Side-chain replacements in a minibinder against the Gemella protein CJ218_03680

The target was the UPF0291 protein CJ218_03680 from Gemella, possibly represented by a single domain. Its binding site comprised a hydrophobic helical surface edged by basic residues, together with a short strand and the adjoining loops.

Target sequence: MEMKEIIEKINSLNALKKERELTSEESEELAKYRQLYLQNFKANMRNILENTKVINEDGEDITPKKKGK

Starting sequence of the 85-residue binder: PSPYSIMAATVLTEIPILSRRYPKAKVKGGPAEIPYRNFREYFSELLSDDDFREIDRKLKKLSDAVVVLLAYVVLDSIDEDDAAQ

In silico complex, binder last:
Amino acid sequence: MEMKEIIEKINSLNALKKERELTSEESEELAKYRQLYLQNFKANMRNILENTKVINEDGEDITPKKKGK
Amino acid sequence: PSPYSIMAATVLTEIPILSRRYPKAKVKGGPAEIPYRNFREYFSELLSDDDFREIDRKLKKLSDAVVVLLAYVVLDSIDEDDAAQ
Repeated sequence: MEMKEIIEKINSLNALKKERELTSEESEELAKYRQLYLQNFKANMRNILENTKVINEDGEDITPKKKGK
Repeated sequence: PSPYSIMAATVLTEIPILSRRYPKAKVKGGPAEIPYRNFREYFSELLSDDDFREIDRKLKKLSDAVVVLLAYVVLDSIDEDDAAQ
């Protein structure tokens, strides 16, 4: 599922939530799509950051480094 | 206040710290605009329209380097939330 489809679903459920309380099924669905959003966001950002370095004025590599998770 | 405003407040706190500490840092490699788009989408989902507009205004003014450093802060924040639950 593509990120834009995930966002559209979340926005739809959030708009509905402003008009009435969500059903139990709708609330669970919103939580599911928020988790998919976070997983997609993390994966996409990590891929971008793997090829990216931050170099300070001194020429020092200041890129925070962590295991792939 | 929104339950997600604590995360936004953390980001807003880090923006001036990172900007002041690394005013001339530069990015080597991938395009910084892509991290900005992910931040924009993330916060647009979590915040009211007014709060998002304010954060977006600050995000779009950041140097590429600060945006990348902020991305690491956000990833750590998300991972810690997962661990706390």

All complexes were modelled, and the effects on binding were predicted from them rather than measured. The binder laid its second and fourth helices against the site and paired a strand with that of the target. Each trial made one replacement in the current lead, initially the starting design, and was judged against it.

The first trial, Y22H, changed a binder loop residue that rested against target Ile62. Predicted binding was essentially unchanged, and Tyr22 was retained. Histidine made the same contact, suggesting that either ring could serve.

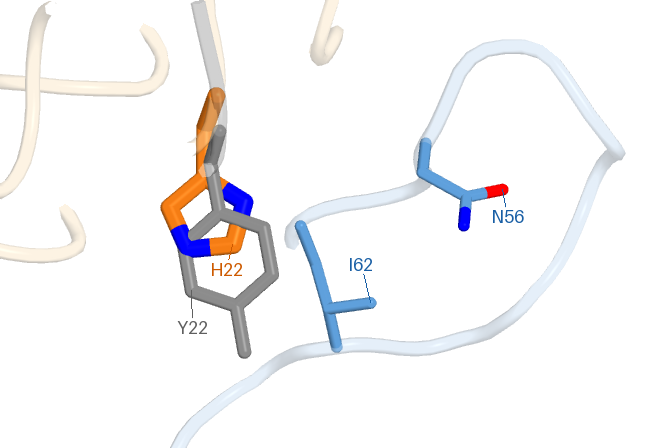
Y22H beside target Asn56 and Ile62, with the old side chain gray, the new one orange and target residues blue. Throughout, dashed lines are the polar contacts of just the one model drawn; the text counts only contacts that most of the models share.

L69A shortened a fourth-helix side chain that touched target Val54 and Pro64. The complex was predicted to be about as stable as before, so leucine stayed. Alanine reached only Pro64, but gains elsewhere, including a salt bridge from binder Lys24 to target Glu57, may have compensated.

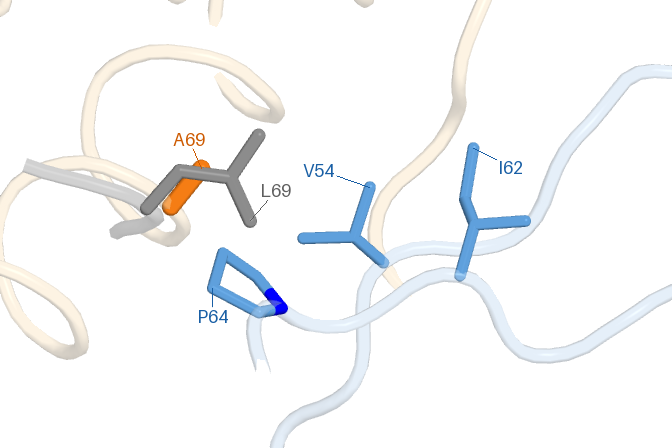
L69A with target Val54, Ile62 and Pro64.

In the second helix, F39Y added a hydroxyl to a ring lying against target Phe41. It had little predicted effect and was not adopted. Tyrosine kept that contact and reached target Met45 as binder Asn38 lost it, perhaps an even exchange.

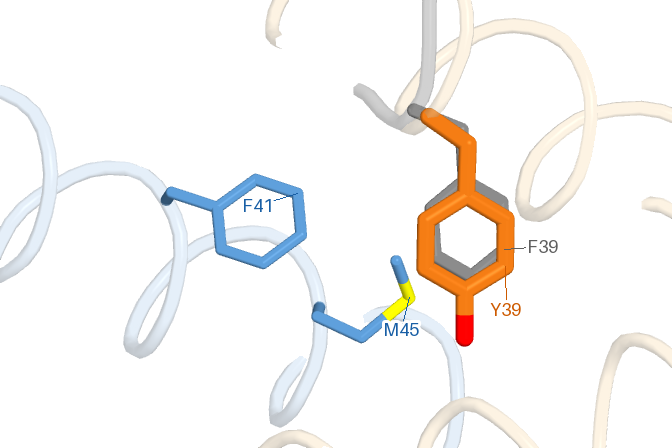
F39Y with target Phe41 and Met45.

E41V replaced a second-helix glutamate that only grazed target Tyr37. Modelled binding was much the same, and the current lead stood. Valine merely brushed target Ile7, probably burying too little surface to matter.

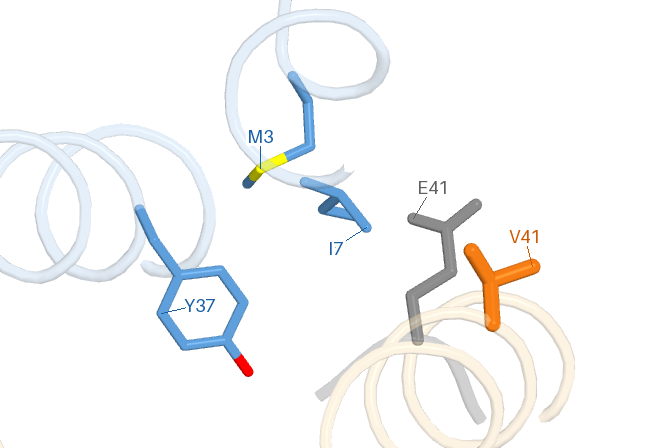
E41V near target Met3, Ile7 and Tyr37.

Y42L altered the adjacent binder residue, which lay against target Tyr37 and Phe41 and hydrogen-bonded to Tyr37 through its backbone. The replacement was predicted to stabilize the complex and was carried forward. Leucine preserved these interactions, while binder Tyr4, Leu46 and Leu75 gained contacts with target Leu38, Arg34 and Arg46, respectively. Although binder Val68 lost target Leu49, the smaller side chain may have let the helices settle together more closely.

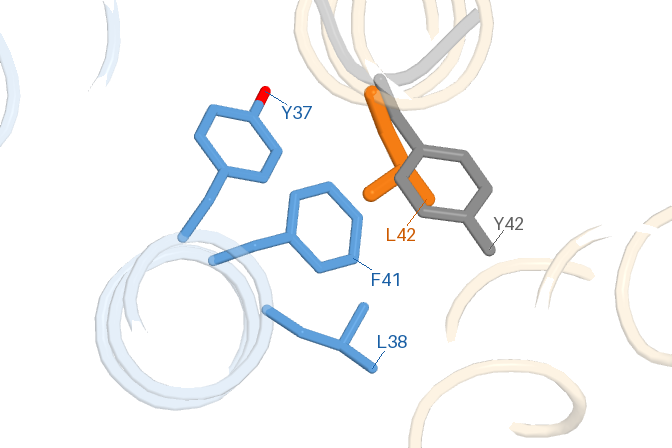
Y42L with target Tyr37, Leu38 and Phe41.

One turn further along, E45L replaced a glutamate in contact with target Tyr37. It was predicted to improve binding and joined the current lead. Leu45 nestled against target Ile7, Ile10 and Tyr37, and its backbone hydrogen-bonded to target Asn14 and Arg34. Binder Glu41 also gained packing and a hydrogen bond with Tyr37. This largely nonpolar patch probably suited leucine better than a carboxylate, which is costly to remove from water.

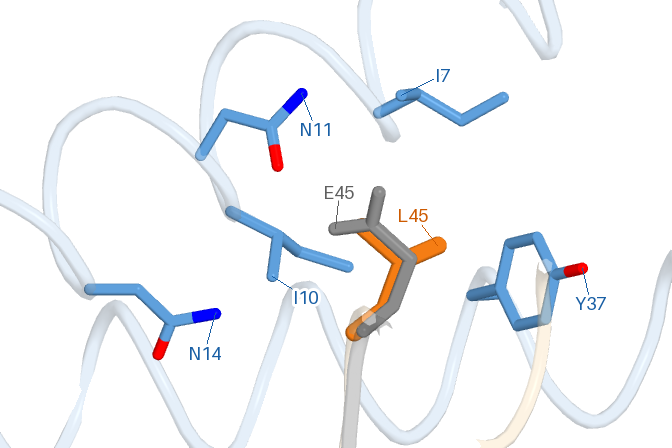
E45L among target Ile7, Ile10, Asn11, Asn14 and Tyr37.

A65I enlarged a fourth-helix residue that scarcely reached target Val54. The change was predicted to impair binding and was discarded. Isoleucine engaged Val54, but binder Val68 and Leu69 both lost it, so the added bulk apparently displaced existing packing.

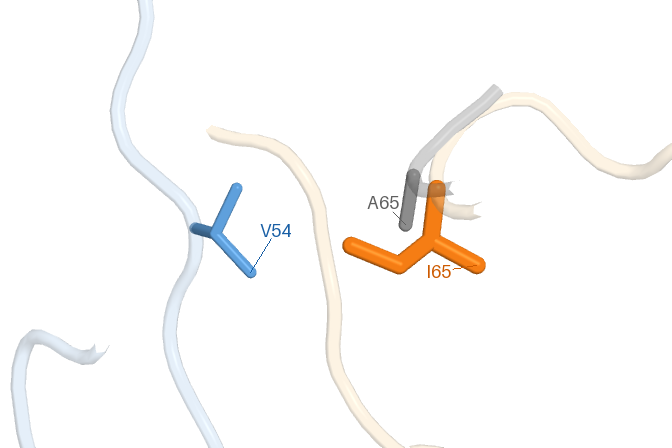
A65I beside target Val54.

I78T placed a small polar residue where the fourth helix met target Leu38, Phe41 and Lys42. Predicted stability hardly moved, and isoleucine was kept. Threonine touched only Lys42 but also hydrogen-bonded to it, possibly offsetting the lost hydrophobic contacts.

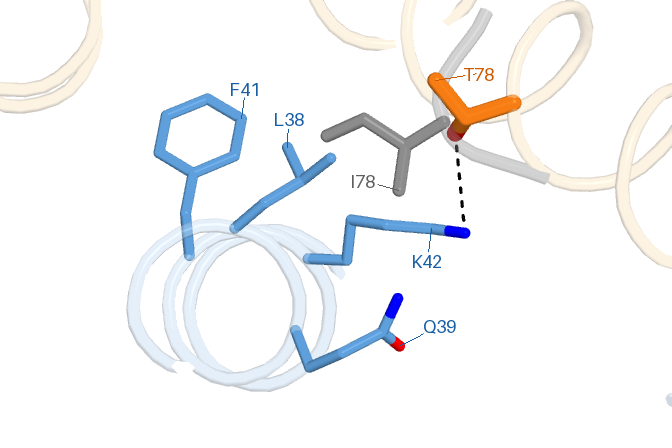
I78T with target Leu38, Gln39, Phe41 and Lys42.

P35I exchanged a second-helix proline that sat against target Met45 and Ile48. Predicted to stabilize the complex, it was incorporated into the current lead. Isoleucine had the same partners, while the backbone of binder Leu42 regained a hydrogen bond to target Tyr37 and binder Asn38 lost target Met45. It may have filled the hydrophobic surface more fully or, by restoring a backbone amide hydrogen, regularized the helix.

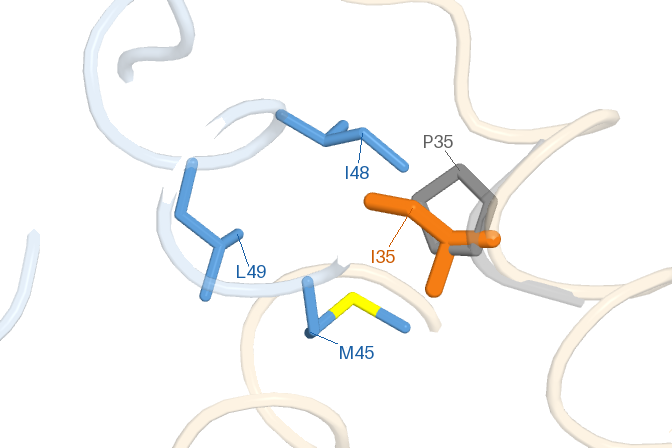
P35I with target Met45, Ile48 and Leu49.

G29Y introduced a ring at a loop glycine in marginal contact with target Asn51. The prediction was neutral, and glycine remained. Tyrosine lay along target Asn51, Thr52 and Lys53 and formed a main-chain hydrogen bond with Lys53. These gains may have been cancelled because binder Gly30 lost its main-chain bond to Asn51 and binder Lys28 approached the like-charged Lys53.

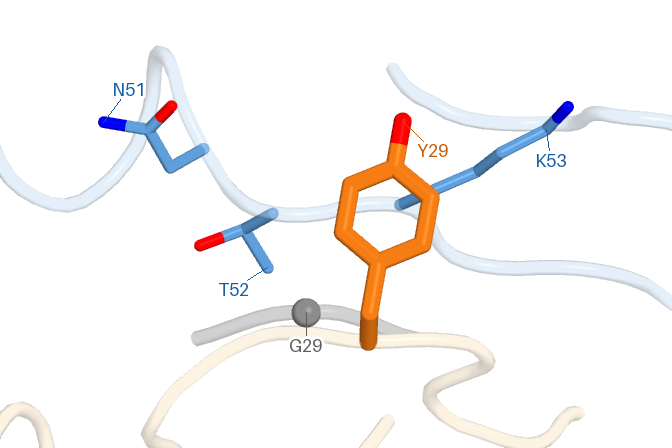
G29Y alongside target Asn51, Thr52 and Lys53.

In the binder strand, V27Y replaced a valine that lightly touched target Thr52 and Lys53. It was predicted to destabilize the complex and was dropped. Tyrosine contacted Thr52, but binder Val68 lost that residue and binder Gly30 lost its main-chain bond to target Asn51, suggesting that the ring disturbed the end of the strand pairing.

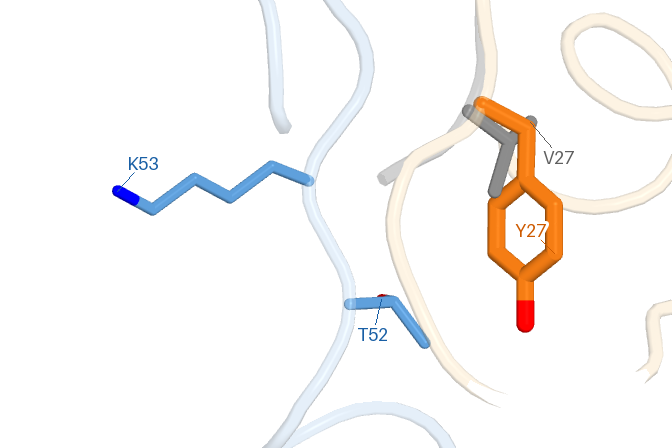
V27Y beside target Thr52 and Lys53.

A71K put lysine at a fourth-helix position packed against target Met45 and Leu49. The replacement was predicted to impair binding severely and was rejected. The variant could not be placed reliably on the target, leaving its contacts unknown. A long, charged side chain probably could not fit the hydrophobic space occupied by alanine.

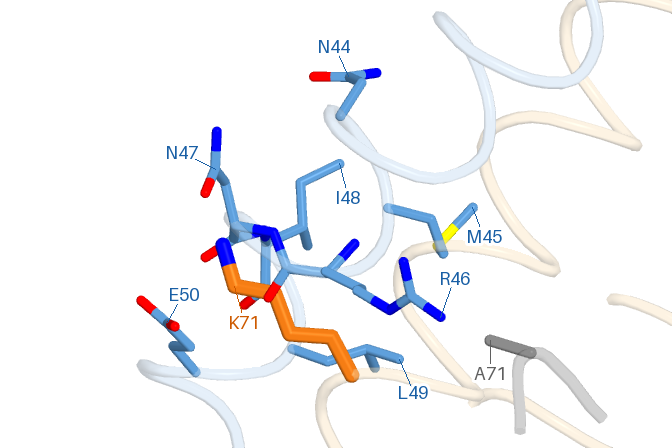
A71K overlaid on the earlier design's pose, with target residues Asn44 to Glu50, including Met45 and Leu49.

L69Y returned to the binder leucine touching target Val54 and Pro64. Tyrosine was predicted to destabilize the complex and was not retained. It kept both contacts and hydrogen-bonded to the backbone of target Ile62, but binder Tyr72 lost target Thr63. Since alanine had been tolerated, excess bulk seemed the likely cause.

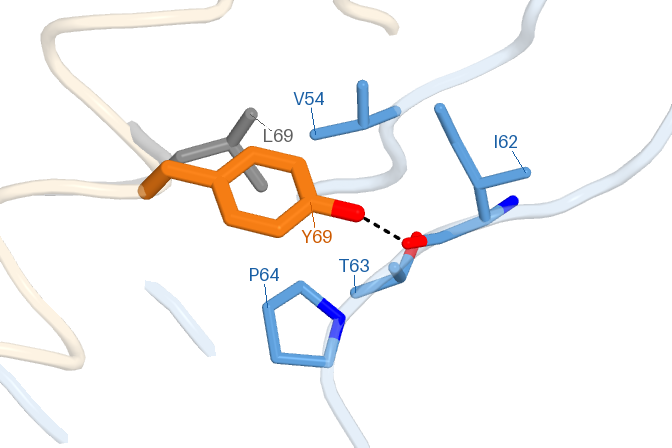
L69Y with target Val54, Ile62, Thr63 and Pro64.

F39W enlarged the binder ring facing target Phe41. This was predicted to impair binding greatly, so phenylalanine stayed. Tryptophan still met Phe41, but binder Val74 no longer did, and binder Leu42 lost its backbone hydrogen bond to target Tyr37. The position apparently had room for a single ring, as in phenylalanine or tyrosine, but not for the wider indole.

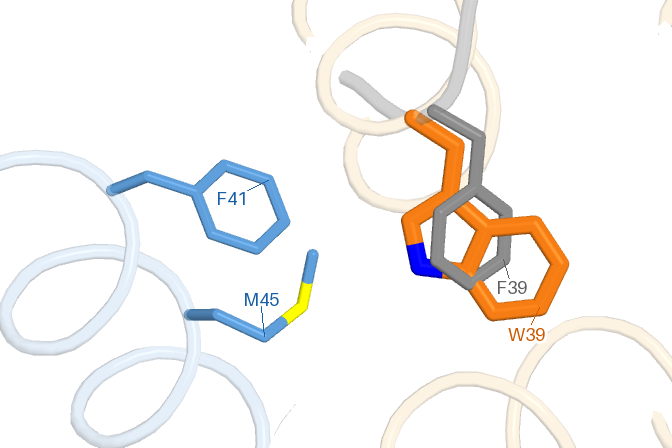
F39W with target Phe41 and Met45.

L45Y replaced the leucine that lay against target Ile7, Ile10 and Tyr37. The variant was set aside, as the change was predicted to destabilize the complex strongly. Tyrosine kept those partners but lost the backbone hydrogen bond to target Asn14, while binder Glu41 and Leu42 lost their bonds to Tyr37. The patch thus seemed to prefer a compact nonpolar group to either a charge or a large ring.

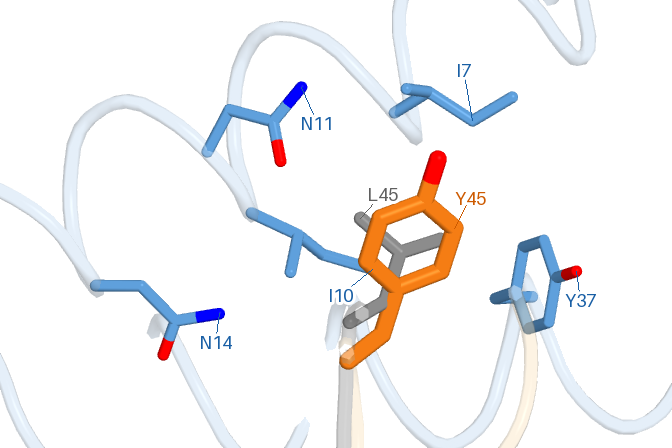
L45Y among target Ile7, Ile10, Asn11, Asn14 and Tyr37.

D82E lengthened a fourth-helix aspartate that hydrogen-bonded to target Gln39 and formed a salt bridge with target Lys42. It was predicted to improve binding and became part of the current lead. The contacts were unchanged and so did not explain the gain, although the extra methylene may have eased their geometry.

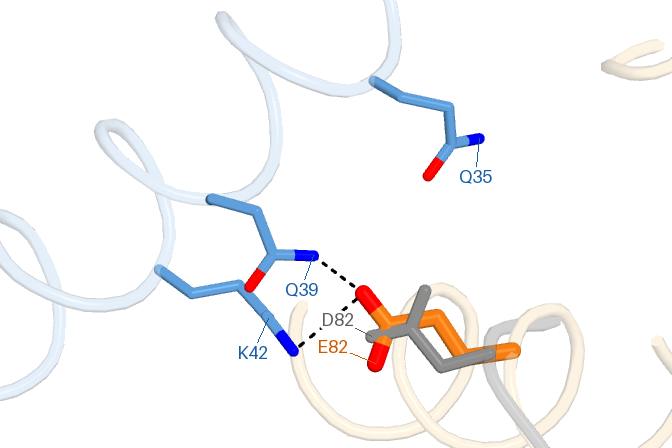
D82E with target Gln35, Gln39 and Lys42.

D81M changed the neighbouring aspartate, which just skimmed target Gln35. No appreciable difference in binding was predicted, and aspartate remained. Methionine found no consistent partner, suggesting a peripheral position. Binder Tyr4 lost target Leu38 and binder Leu45 lost its backbone bond to target Arg34, at no evident cost.

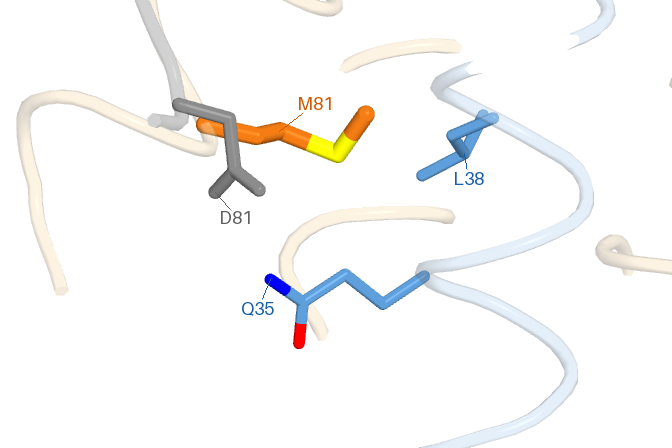
D81M near target Gln35 and Leu38.

L46Y altered a second-helix leucine resting on target Arg34 and Leu38. It was predicted to impair binding sharply and was not kept. Tyrosine contacted Arg34 and hydrogen-bonded to its backbone but traded Leu38 for target Tyr37, and the salt bridge from binder Lys24 to target Glu57 disappeared. The larger ring may have shifted the seating of the binder.

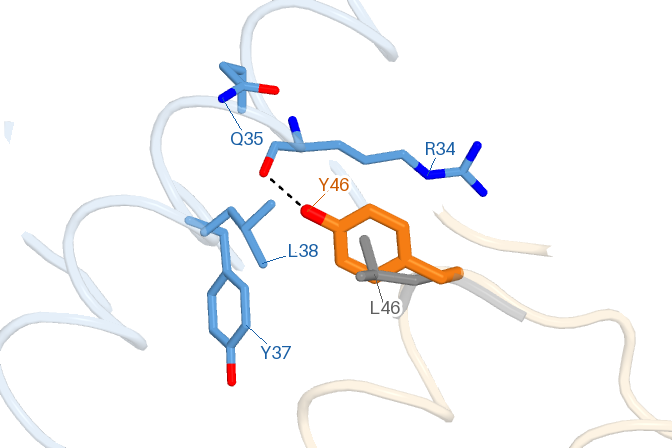
L46Y with target Arg34, Gln35, Tyr37 and Leu38.

The best design overall carried P35I/Y42L/E45L/D82E, a combination predicted to improve binding greatly over the start.

Final sequence: PSPYSIMAATVLTEIPILSRRYPKAKVKGGPAEIIYRNFRELFSLLLSDDDFREIDRKLKKLSDAVVVLLAYVVLDSIDEDEAAQ

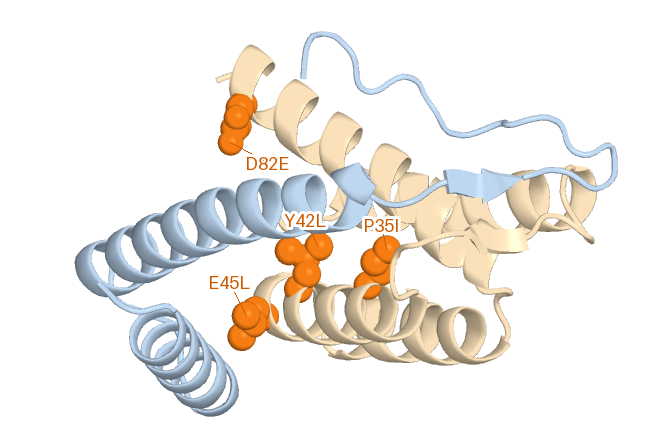
The final complex, with the target pale blue, the binder pale orange and side chains differing from the start as orange spheres.

Taken together, the predictions favored medium-sized aliphatic side chains on the binder's second helix: Ile35 against target Met45 and Ile48, Leu42 against Tyr37 and Phe41, Leu45 against Ile7, Ile10 and Tyr37, and Leu46 against Arg34 and Leu38. They also favored a single aromatic ring at binder position 39 and small residues at 65 and 71. Around this core, the preferred model paired the backbone of binder Lys26, Lys28 and Gly30 with target Ile55, Lys53 and Asn51. Acidic binder residues met the basic rim, with Asp79 bridging target Lys42 and Arg46, and glutamate preferred to aspartate at 82.

Binder positions 22, 29, 41, 78 and 81 tolerated the replacements tried without benefit. The predictions disfavored lysine at 71, isoleucine at 65, tryptophan at 39 and tyrosine at 27, 42, 45, 46 or 69. In general, they favored side chains that fitted the hydrophobic surface over bulkier ones that cost their neighbours contacts.